# Tuning a minibinder against a probable molybdenum cofactor guanylyltransferase

The target, a probable molybdenum cofactor guanylyltransferase from a Deltaproteobacteria bacterium: MKLDHIEGAILVGGASRRMGRDKARLEWNGVPLVERVANVLSSCLTRVRLVIRPGDEPPLGLPCIEDIRSARAPMVGVHAALQACERDAVLVAACDLPEIDVKLVLALLALAPHGNGPDVVAPMGAKGYEPLLAVYRTRLLPELERRIEGGELSLQSLLDDVETLAIPEATLRQIDPELRSLRNVNYPEDL

The starting binder, 88 residues long: DRKYELIKKFWKNLSDFFEEDFPDLADDFEEMREKVKRMVTEKGLSEKEVNERAREFYEDLKEKYDDLEAFLLWILLLVFAEALLAAL

This is the structural model for those sequences.
Amino acid sequence: MKLDHIEGAILVGGASRRMGRDKARLEWNGVPLVERVANVLSSCLTRVRLVIRPGDEPPLGLPCIEDIRSARAPMVGVHAALQACERDAVLVAACDLPEIDVKLVLALLALAPHGNGPDVVAPMGAKGYEPLLAVYRTRLLPELERRIEGGELSLQSLLDDVETLAIPEATLRQIDPELRSLRNVNYPEDL
Amino acid sequence: DRKYELIKKFWKNLSDFFEEDFPDLADDFEEMREKVKRMVTEKGLSEKEVNERAREFYEDLKEKYDDLEAFLLWILLLVFAEALLAAL
């Protein structure tokens, strides 16, 4: 089952230049991290693209969106995805979710139907929203532009301020008892 | 309260989605939604009890629908129930 009103976007290179590029190509059980995320999203969505910095070599043969601002702020990547989107919404995913769960992705998509609904659908963990595995409506584009121009780059603050529908932690644990699907990869380096 | 108002708005959109794109599911979804609403608002069941009853609905749904469809309906009912309980 693939939903036609939602596109997928994978944010590549959201941390330091070294970590962003190296992280996407690191393998988890023999598969690059970005490829694991891409495979899950492509199983649910008819269009999935990579958000990359201009000049970077894409880690997969998927279509790309160039984030011309190339900032280390995830909101800029979300903005690039929404600006390029030709549909109603974008499922934005970080590239470093090695245990991303298709059932969680499908739950997020099911909570973002056509037409009038929430601005964002996101998991809510103990520490707040998970904004880099969430559905964003394209109507947020002017709000994102205003915040970026004003230097307010917090996605948590954005989600607090707009109409956000959360999947509560108790429900997340019905899907994934250990919340493994929300864990980022830790490097053995200076992490 | 804010969560409850969001869920009411979300619920209307979701019902319209089922009626238009998945009509086979619409009647079952509405029946289960009403049962969850009654458990919370009229019978005063706890979150644990509501979740246990929602799990029973999930097992019944698996007899009519494929595993993924039944799973998604179950998760949607849990989100609805949690929002409704939080409004109390």
């Amino acid at each position: 089952m693939k939903l036609d009103h939602i596109e997928g976007a994978i944010l590549v290179g959201g941390a330091s230049r070294r970590m962003g590029r190296d992280k996407a190509r690191l393998e988890w059980n023999g598969v690059p991290l970005v490829e694991r995320v891409a495979n899950v999203l492509s199983s649910c969505l008819t269009r999935v693209r990579l958000v990359i910095r201009p000049g970077d070599e894409p880690p997969l043969g998927l279509p790309c969106i160039e984030d011309i601002r190339s900032a280390r702020a995830p909101m800029v990547g979300v903005h690039a995805a929404l600006q390029a989107c030709e549909r109603d919404a974008v499922l934005v995913a970080a590239c470093d979710l090695p245990e991303i769960d298709v059932k969680l992705v499908l739950a997020l998509l099911a909570l973002a139907p056509h037409g009038n609904g929430p601005d964002v659908v996101a998991p809510m963990g103990a520490k707040g929203y998970e904004p880099l595995l969430a559905v964003y409506r394209t109507r947020l584009l002017p709000e994102l532009e205003r915040r970026i121009e004003g230097g307010e780059l917090s996605l948590q603050s954005l989600l607090d301020d707009v109409e956000t529908l959360a999947i509560p932690e108790a429900t997340l644990r019905q899907i994934d008892p250990e919340l493994r699907s929300l864990r980022n990869v830790n490097y053995p380096e200076d992490l | 309260d804010r969560k409850y108002e969001l869920i009411k708005k979300f619920w209307k959109n979701l019902s319209d989605f089922f009626e238009e794109d998945f009509p086979d599911l619409a009647d079952d979804f509405e029946e289960m939604r009403e049962k969850v609403k009654r458990m919370v608002t009229e019978k005063g069941l706890s979150e644990k009890e509501v979740n246990e009853r929602a799990r029973e609905f999930y097992e019944d749904l698996k007899e009519k629908y494929d595993d993924l469809e039944a799973f998604l309906l179950w998760i949607l009912l849990l989100v609805f129930a949690e929002a409704l309980l939080a409004a109390l």

The site centres on two target helices, one carrying Lys103, Leu106, Ala107, Ala110 and Leu111, the other Thr171, Gln174 and Ile175. A strand adds Leu165 and Ile167, while the target's N-terminus and its loop around His114 form the edges. Every structure and binding outcome here is computed rather than measured. Each step makes substitutions in the running best binder, initially the starting design.

Step 1. Binder Ile7, Asp60 and Ala86 make no steady contact with the target. What would I7A+D60E+A86K do to predicted binding? Result: it would probably weaken. The variant has no reliable pose, and the old contacts do not explain the loss.

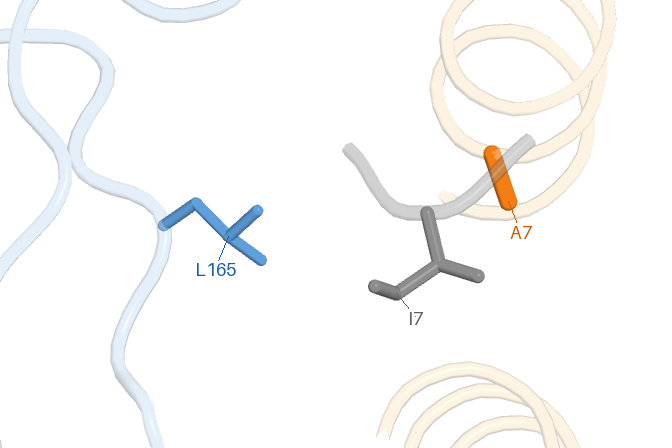
I7A near target Leu165, with the old side chain gray, the new one orange and the target blue. Only one of the repeated predictions is pictured each time, with dashes for its possible hydrogen bonds; some don't hold up in repeat predictions, and the text doesn't count them.

Step 2. Binder Phe10 rests on target Leu111, Pro113 and Leu165, Leu14 grazes target Ala110 and Pro113, and Ile75 meets target Thr171 and Ile175. What is the predicted binding outcome of F10W+L14K+I75D? Result: a large reduction, with no dependable pose. New charges on a greasy surface could be responsible, as could tryptophan's bulk.

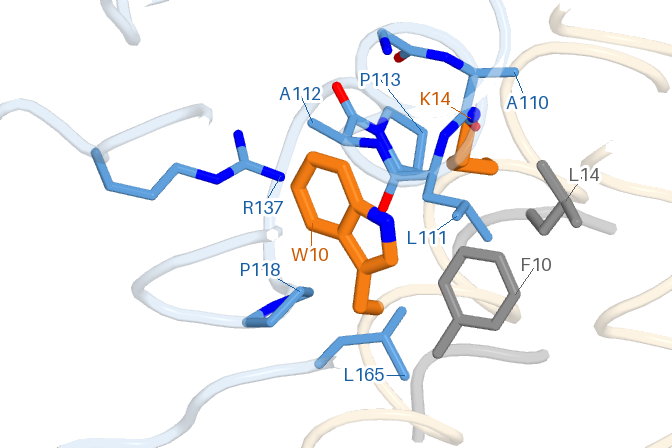
F10W and L14K overlaid on the earlier pose, near target Ala110, Leu111, Pro113 and Leu165.

Step 3. Binder Asn13 touches target Pro113 and hydrogen-bonds to the target's Asn116 backbone, while binder Ile75 and Leu78 together cover target Thr171, Gln174 and Ile175. True or false: N13L+I75A+L78A would outperform the running best? Result: false, it is predicted to underperform. Its placement is uncertain, but leucine cannot make that hydrogen bond, and alanines probably cover the target helix poorly.

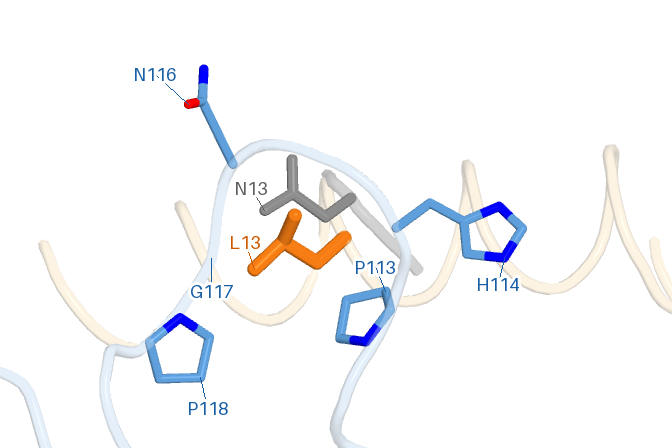
N13L beside target Pro113, His114 and Asn116.

Step 4. Binder Leu6 touches target Glu163, Asp21 has no steady partner, and Phe22 lies against target Met1. Is L6Y+D21G+F22M predicted to bind more weakly or more strongly? Result: more weakly, most likely. No convincing pose emerges to show why, though glycine may loosen the end of helix 1.

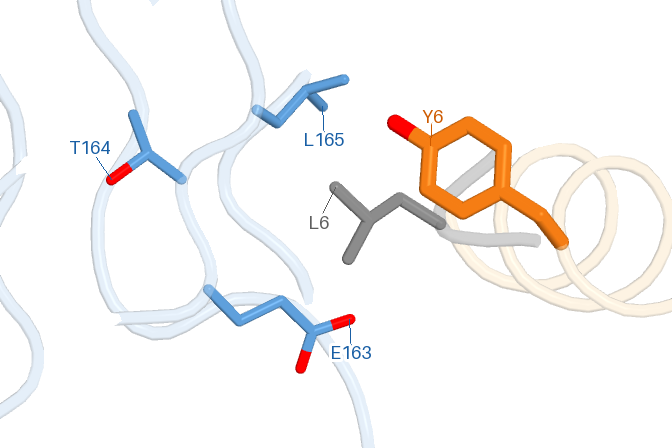
L6Y beside target Glu163, Thr164 and Leu165.

Step 5. Binder Phe10, in helix 1, sits against target Leu111, Pro113 and Leu165. Is F10L expected to keep, gain or lose binding? Result: a large predicted gain, making this the running best. Leu10 keeps only target Leu165. Binder Asn51 gains a hydrogen bond to target Gln174 and Ile75 reaches target Ala107, although packing on target Glu163 and Leu106 is lost. A smaller, still hydrophobic side chain may let the helices settle more comfortably.

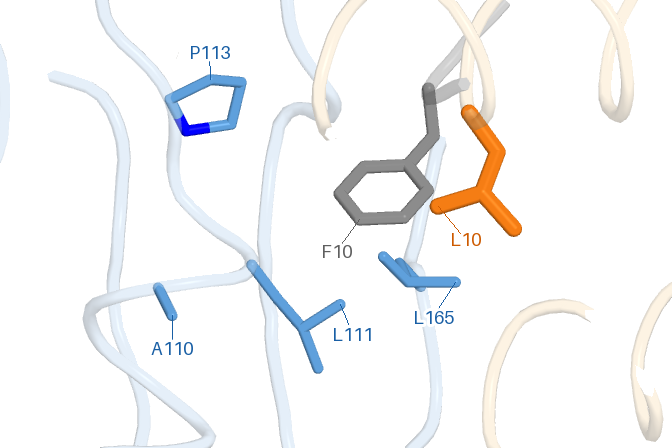
F10L among target Ala110, Leu111, Pro113 and Leu165.

Step 6. Binder Asp21 now just brushes target Leu3. Would you expect D21Y to destabilise the complex? Result: yes, the modelled complex is greatly destabilised. Tyr21 lies on target Met1 and Leu3, but the hydrogen bond to target Gln174 disappears, along with packing on target His114 and Glu163. In this background, those losses may outweigh the new contact.

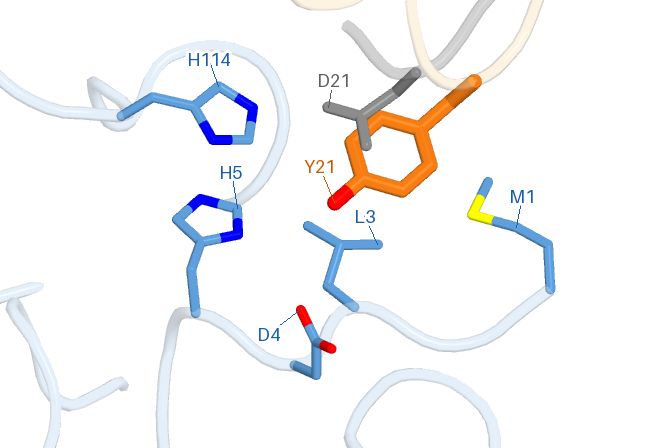
D21Y near target Met1, Leu3 and His114.

Step 7. In binder helix 4, Phe71 contacts target Lys103 and Ile175, and Trp74 contacts target Gln174; binder Asp21 still brushes target Leu3. Suppose D21Y+F71S+W74L were introduced: what would happen? Result: predicted binding improves, and all three are carried forward. The pose shifts. Tyr21 meets target Met1 and Leu3, Ser71 keeps its predecessor's partners, and Leu74 only skims the surface. Binder Asp67 gains a salt bridge to target Lys103, Leu14 reaches target Ala110 and Leu68 regains target Leu106, while Lys9 loses its bridge to target Glu163. Since D21Y alone hurt, shrinking one or both aromatics probably permits the new fit.

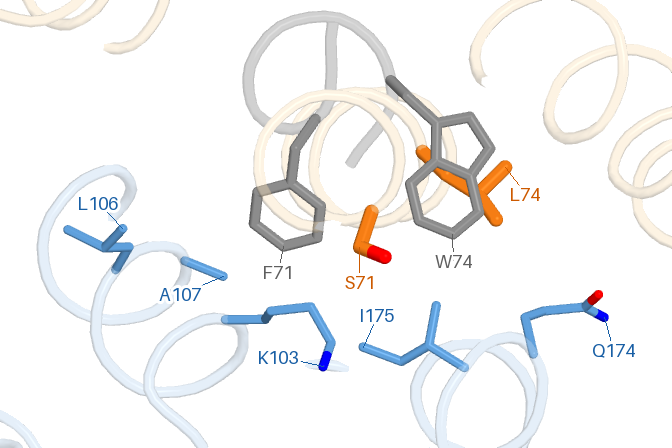
F71S and W74L near target Lys103, Gln174 and Ile175.

Step 8. Binder Phe17 presses on target Ala110. What is the predicted binding outcome of F17R? Result: a large reduction. Arg17 retains that contact and hydrogen-bonds to target His5, but helix 4 loses contacts with target Ala107 and Ile167. One hydrogen bond probably cannot pay for putting a charge in a largely nonpolar spot.

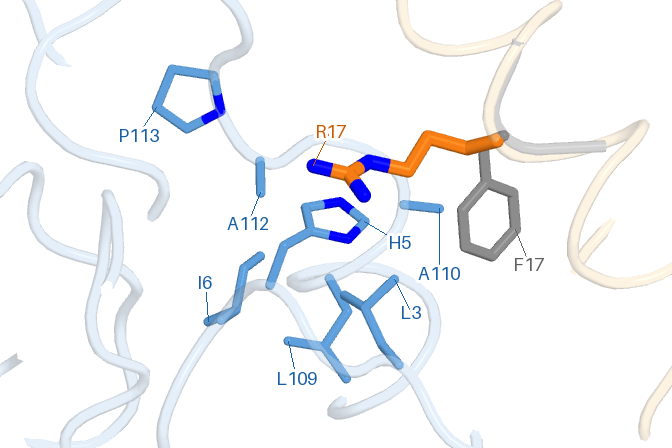
F17R near target Leu3, His5 and Ala110.

Step 9. Binder Leu14 touches target Ala110, Tyr21 covers target Met1 and Leu3, and Phe22 also meets that methionine. True or false: L14I+Y21L+F22W would outperform the running best? Result: false, it is expected to underperform. Ile14 moves to target Leu111 and Trp22 to target Leu106, while Leu21 keeps the same partners. Binder Phe17 even gains packing, so the contacts offer no clear explanation.

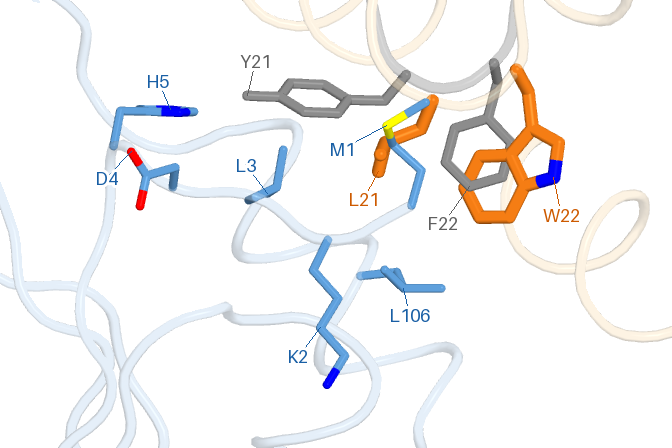
Y21L and F22W near target Met1, Leu3 and Leu106.

Step 10. Binder Leu6 currently has no steady partner, Leu74 skims target Gln174 and Ile175, and Glu82 rests on target Pro168. Is L6V+L74D+E82V predicted to be a weaker binder or a stronger one? Result: much weaker, most likely. In a shifted pose, Asp74 forms a salt bridge with target Lys103 and Val82 meets target Leu111, Leu165 and Ile167. Binder Asp67 loses its own bridge and Leu68 leaves target Leu106, suggesting that the new contacts displace a better arrangement.

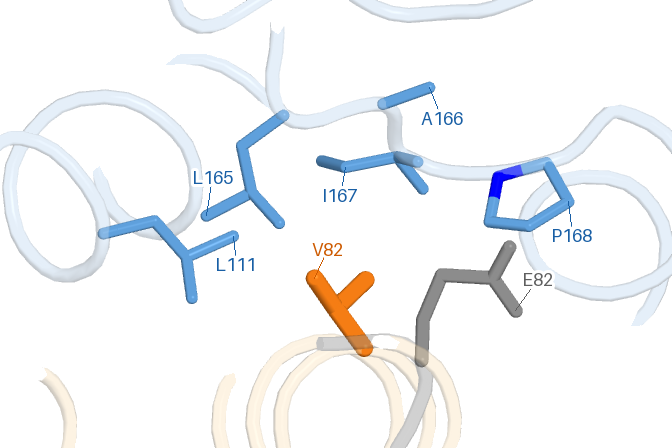
E82V near target Leu111, Leu165, Ile167 and Pro168, with the old binder overlaid on the new pose.

Step 11. Binder Lys9 grazes target Asn116, Lys37 has no steady contact, and Asn51 brushes target Ala170 and Gln174. Is K9Q+K37Q+N51I expected to keep, gain or lose binding? Result: it is predicted to gain, and becomes the running best. Gln9 lies against target His114, while Gln37 and Ile51 add no contacts. Binder Arg2 now bonds to target Glu163 and the Asn116 backbone, and Leu6 meets target Gly117, though contacts with target Pro113 and Ile175 are lost. Better seating of helix 1 is plausible, but no single substitution can take credit.

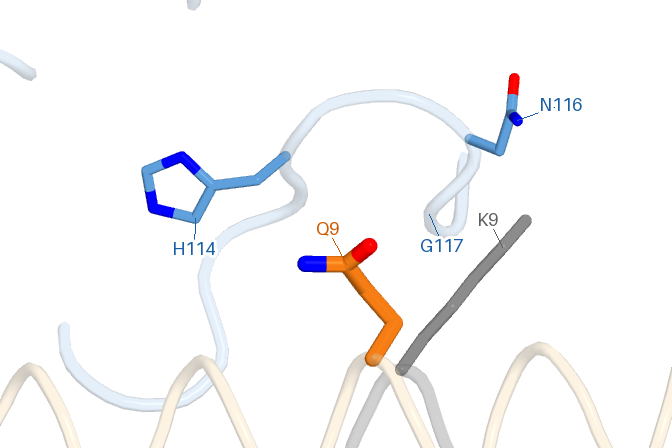
K9Q beside target His114, Asn116 and Gly117.

Step 12. Binder Asn13 hydrogen-bonds to the target's Ala112 backbone and touches its His114; binder Phe17 and Tyr21 cover target Ala110 and Leu3. Would you expect N13K+F17W+Y21S to destabilise the complex? Result: yes, severely in the prediction, leaving no trustworthy pose. A lost hydrogen bond, crowding and reduced packing could each contribute.

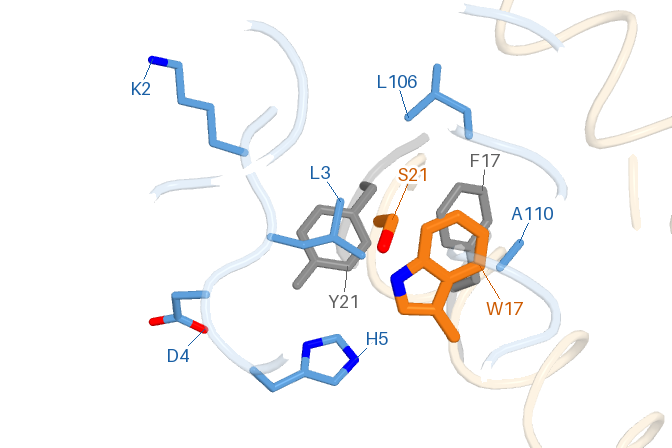
Y21S and F17W overlaid on the earlier pose, near target Leu3, His5 and Ala110.

Step 13. Binder Leu14 and Phe17 share target Ala110, and Arg55 in helix 3 hydrogen-bonds to the target's Gln174 backbone. What would L14V+F17V+R55Q do to predicted binding? Result: it would probably weaken. Val17 still contacts target Ala110 and Gln55 bonds to target Gln174, but Val14 hardly reaches the surface. Valines may be too short to fill this space.

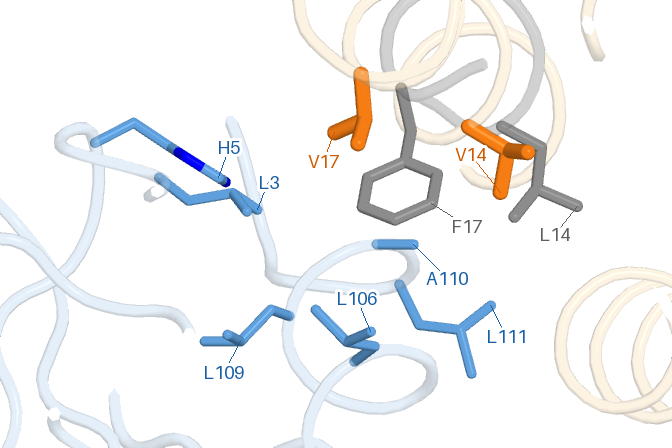
F17V and L14V near target Leu106, Ala110 and Leu111.

Step 14. Binder Ile75 nestles among target Ala107, Ile167, Thr171 and Ile175, Leu78 touches target Thr171, and Arg55 bonds to target Gln174. What is the predicted binding outcome of R55Q+I75N+L78Q? Result: a large reduction, without a reliable pose. Polar amides probably suit this hydrophobic patch poorly.

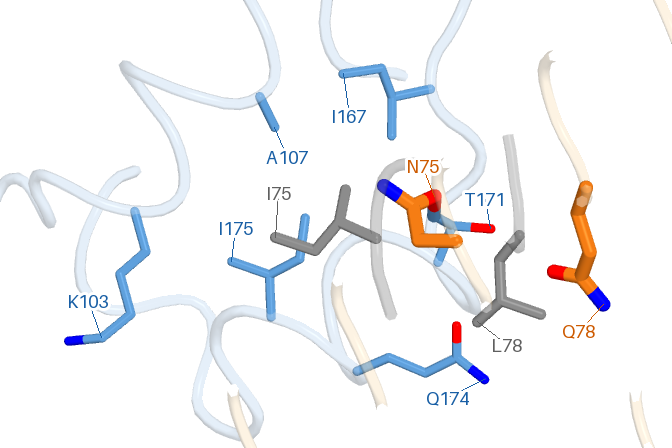
I75N and L78Q near target Ala107, Ile167, Thr171 and Ile175.

Step 15. Binder Lys8, in helix 1, has no lasting target contact. True or false: K8M would outperform the running best? Result: false, the two are predicted to roughly tie, so Lys8 stays. Met8 also makes no contact, which probably explains the tie, although binder Asn13 loses its hydrogen bond.

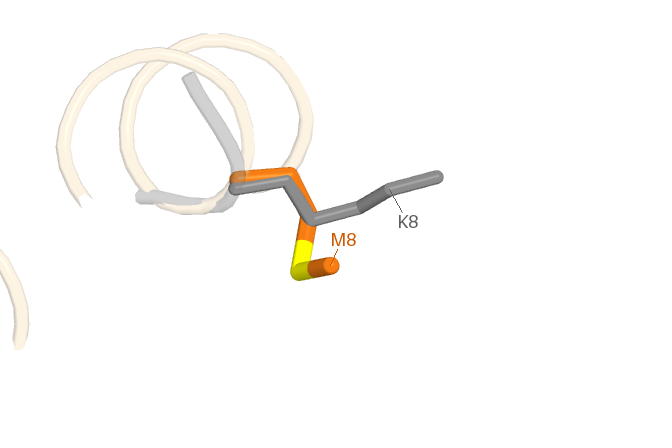
K8M, with no target residue close enough to draw.

Step 16. Binder Asn13 engages target Ala112 and His114, Tyr21 touches target Leu3, and Leu76 sits on target Ala107, Ala110 and Leu111. Is N13I+Y21M+L76I predicted to bind more weakly or more strongly? Result: far more weakly, with no settled pose. Isoleucine's branching may fit poorly at either helical position, but the substitutions' effects cannot be separated.

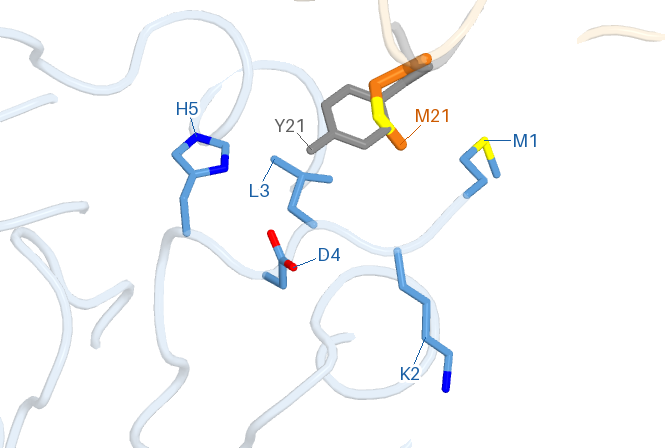
Y21M overlaid on the earlier pose, near target Met1, Leu3 and His5.

Step 17. Binder Arg2 bonds to target Asn116 and Glu163, Tyr21 touches target Leu3, and Glu82 rests on target Pro168. Is R2E+Y21F+E82K expected to keep, gain or lose binding? Result: it is predicted to keep about the same binding, and the running best stands. Glu2 lets go, Phe21 covers target Met1 and Leu3, and Lys82 retains target Pro168. Added packing may offset the lost polar bonds, or those bonds may matter little.

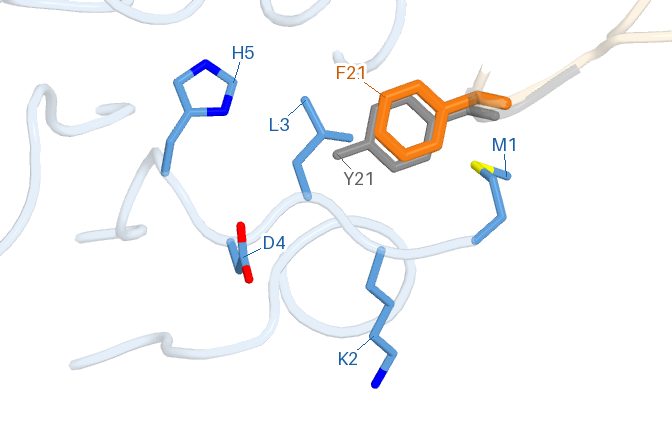
Y21F beside target Met1, Leu3 and His5.

The overall best comes from step 11. It carries K9Q+F10L+D21Y+K37Q+N51I+F71S+W74L and is predicted to bind far better than the start, through a confidently modelled interface.

Its sequence: DRKYELIKQLWKNLSDFFEEYFPDLADDFEEMREKVQRMVTEKGLSEKEVIERAREFYEDLKEKYDDLEASLLLILLLVFAEALLAAL

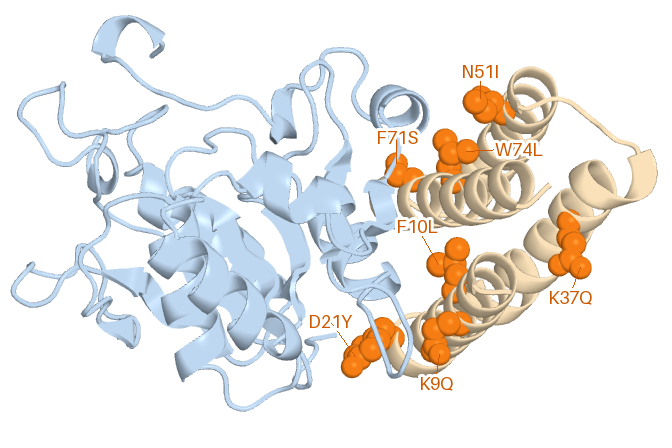
The final complex, with the target pale blue, the binder pale orange and the substituted side chains as orange spheres.

The predictions favor a hydrophobic face on binder helix 4, with Leu68, Leu72, Ile75, Leu76, Leu78 and Val79 covering the target's two helices and neighbouring strand. On binder helix 1 they favor leucine over phenylalanine at position 10, the only gain traced to a single substitution, and Leu14 and Phe17 over target Ala110. Binder Tyr21 lies on the target's N-terminal stretch, but is favored only in company with the smaller Ser71 and Leu74.

Around this core, the favored design pairs binder Asp67 with target Lys103 and offers Asn13 and Arg55 to the target backbone, while the salt bridge from binder Arg2 appears dispensable. The predictions argue against arginine at binder position 17 and, less firmly because these changes came in groups, against small or polar residues at 14, 75 and 78. Extra local contacts are a poor trade when they unseat the rest of the interface.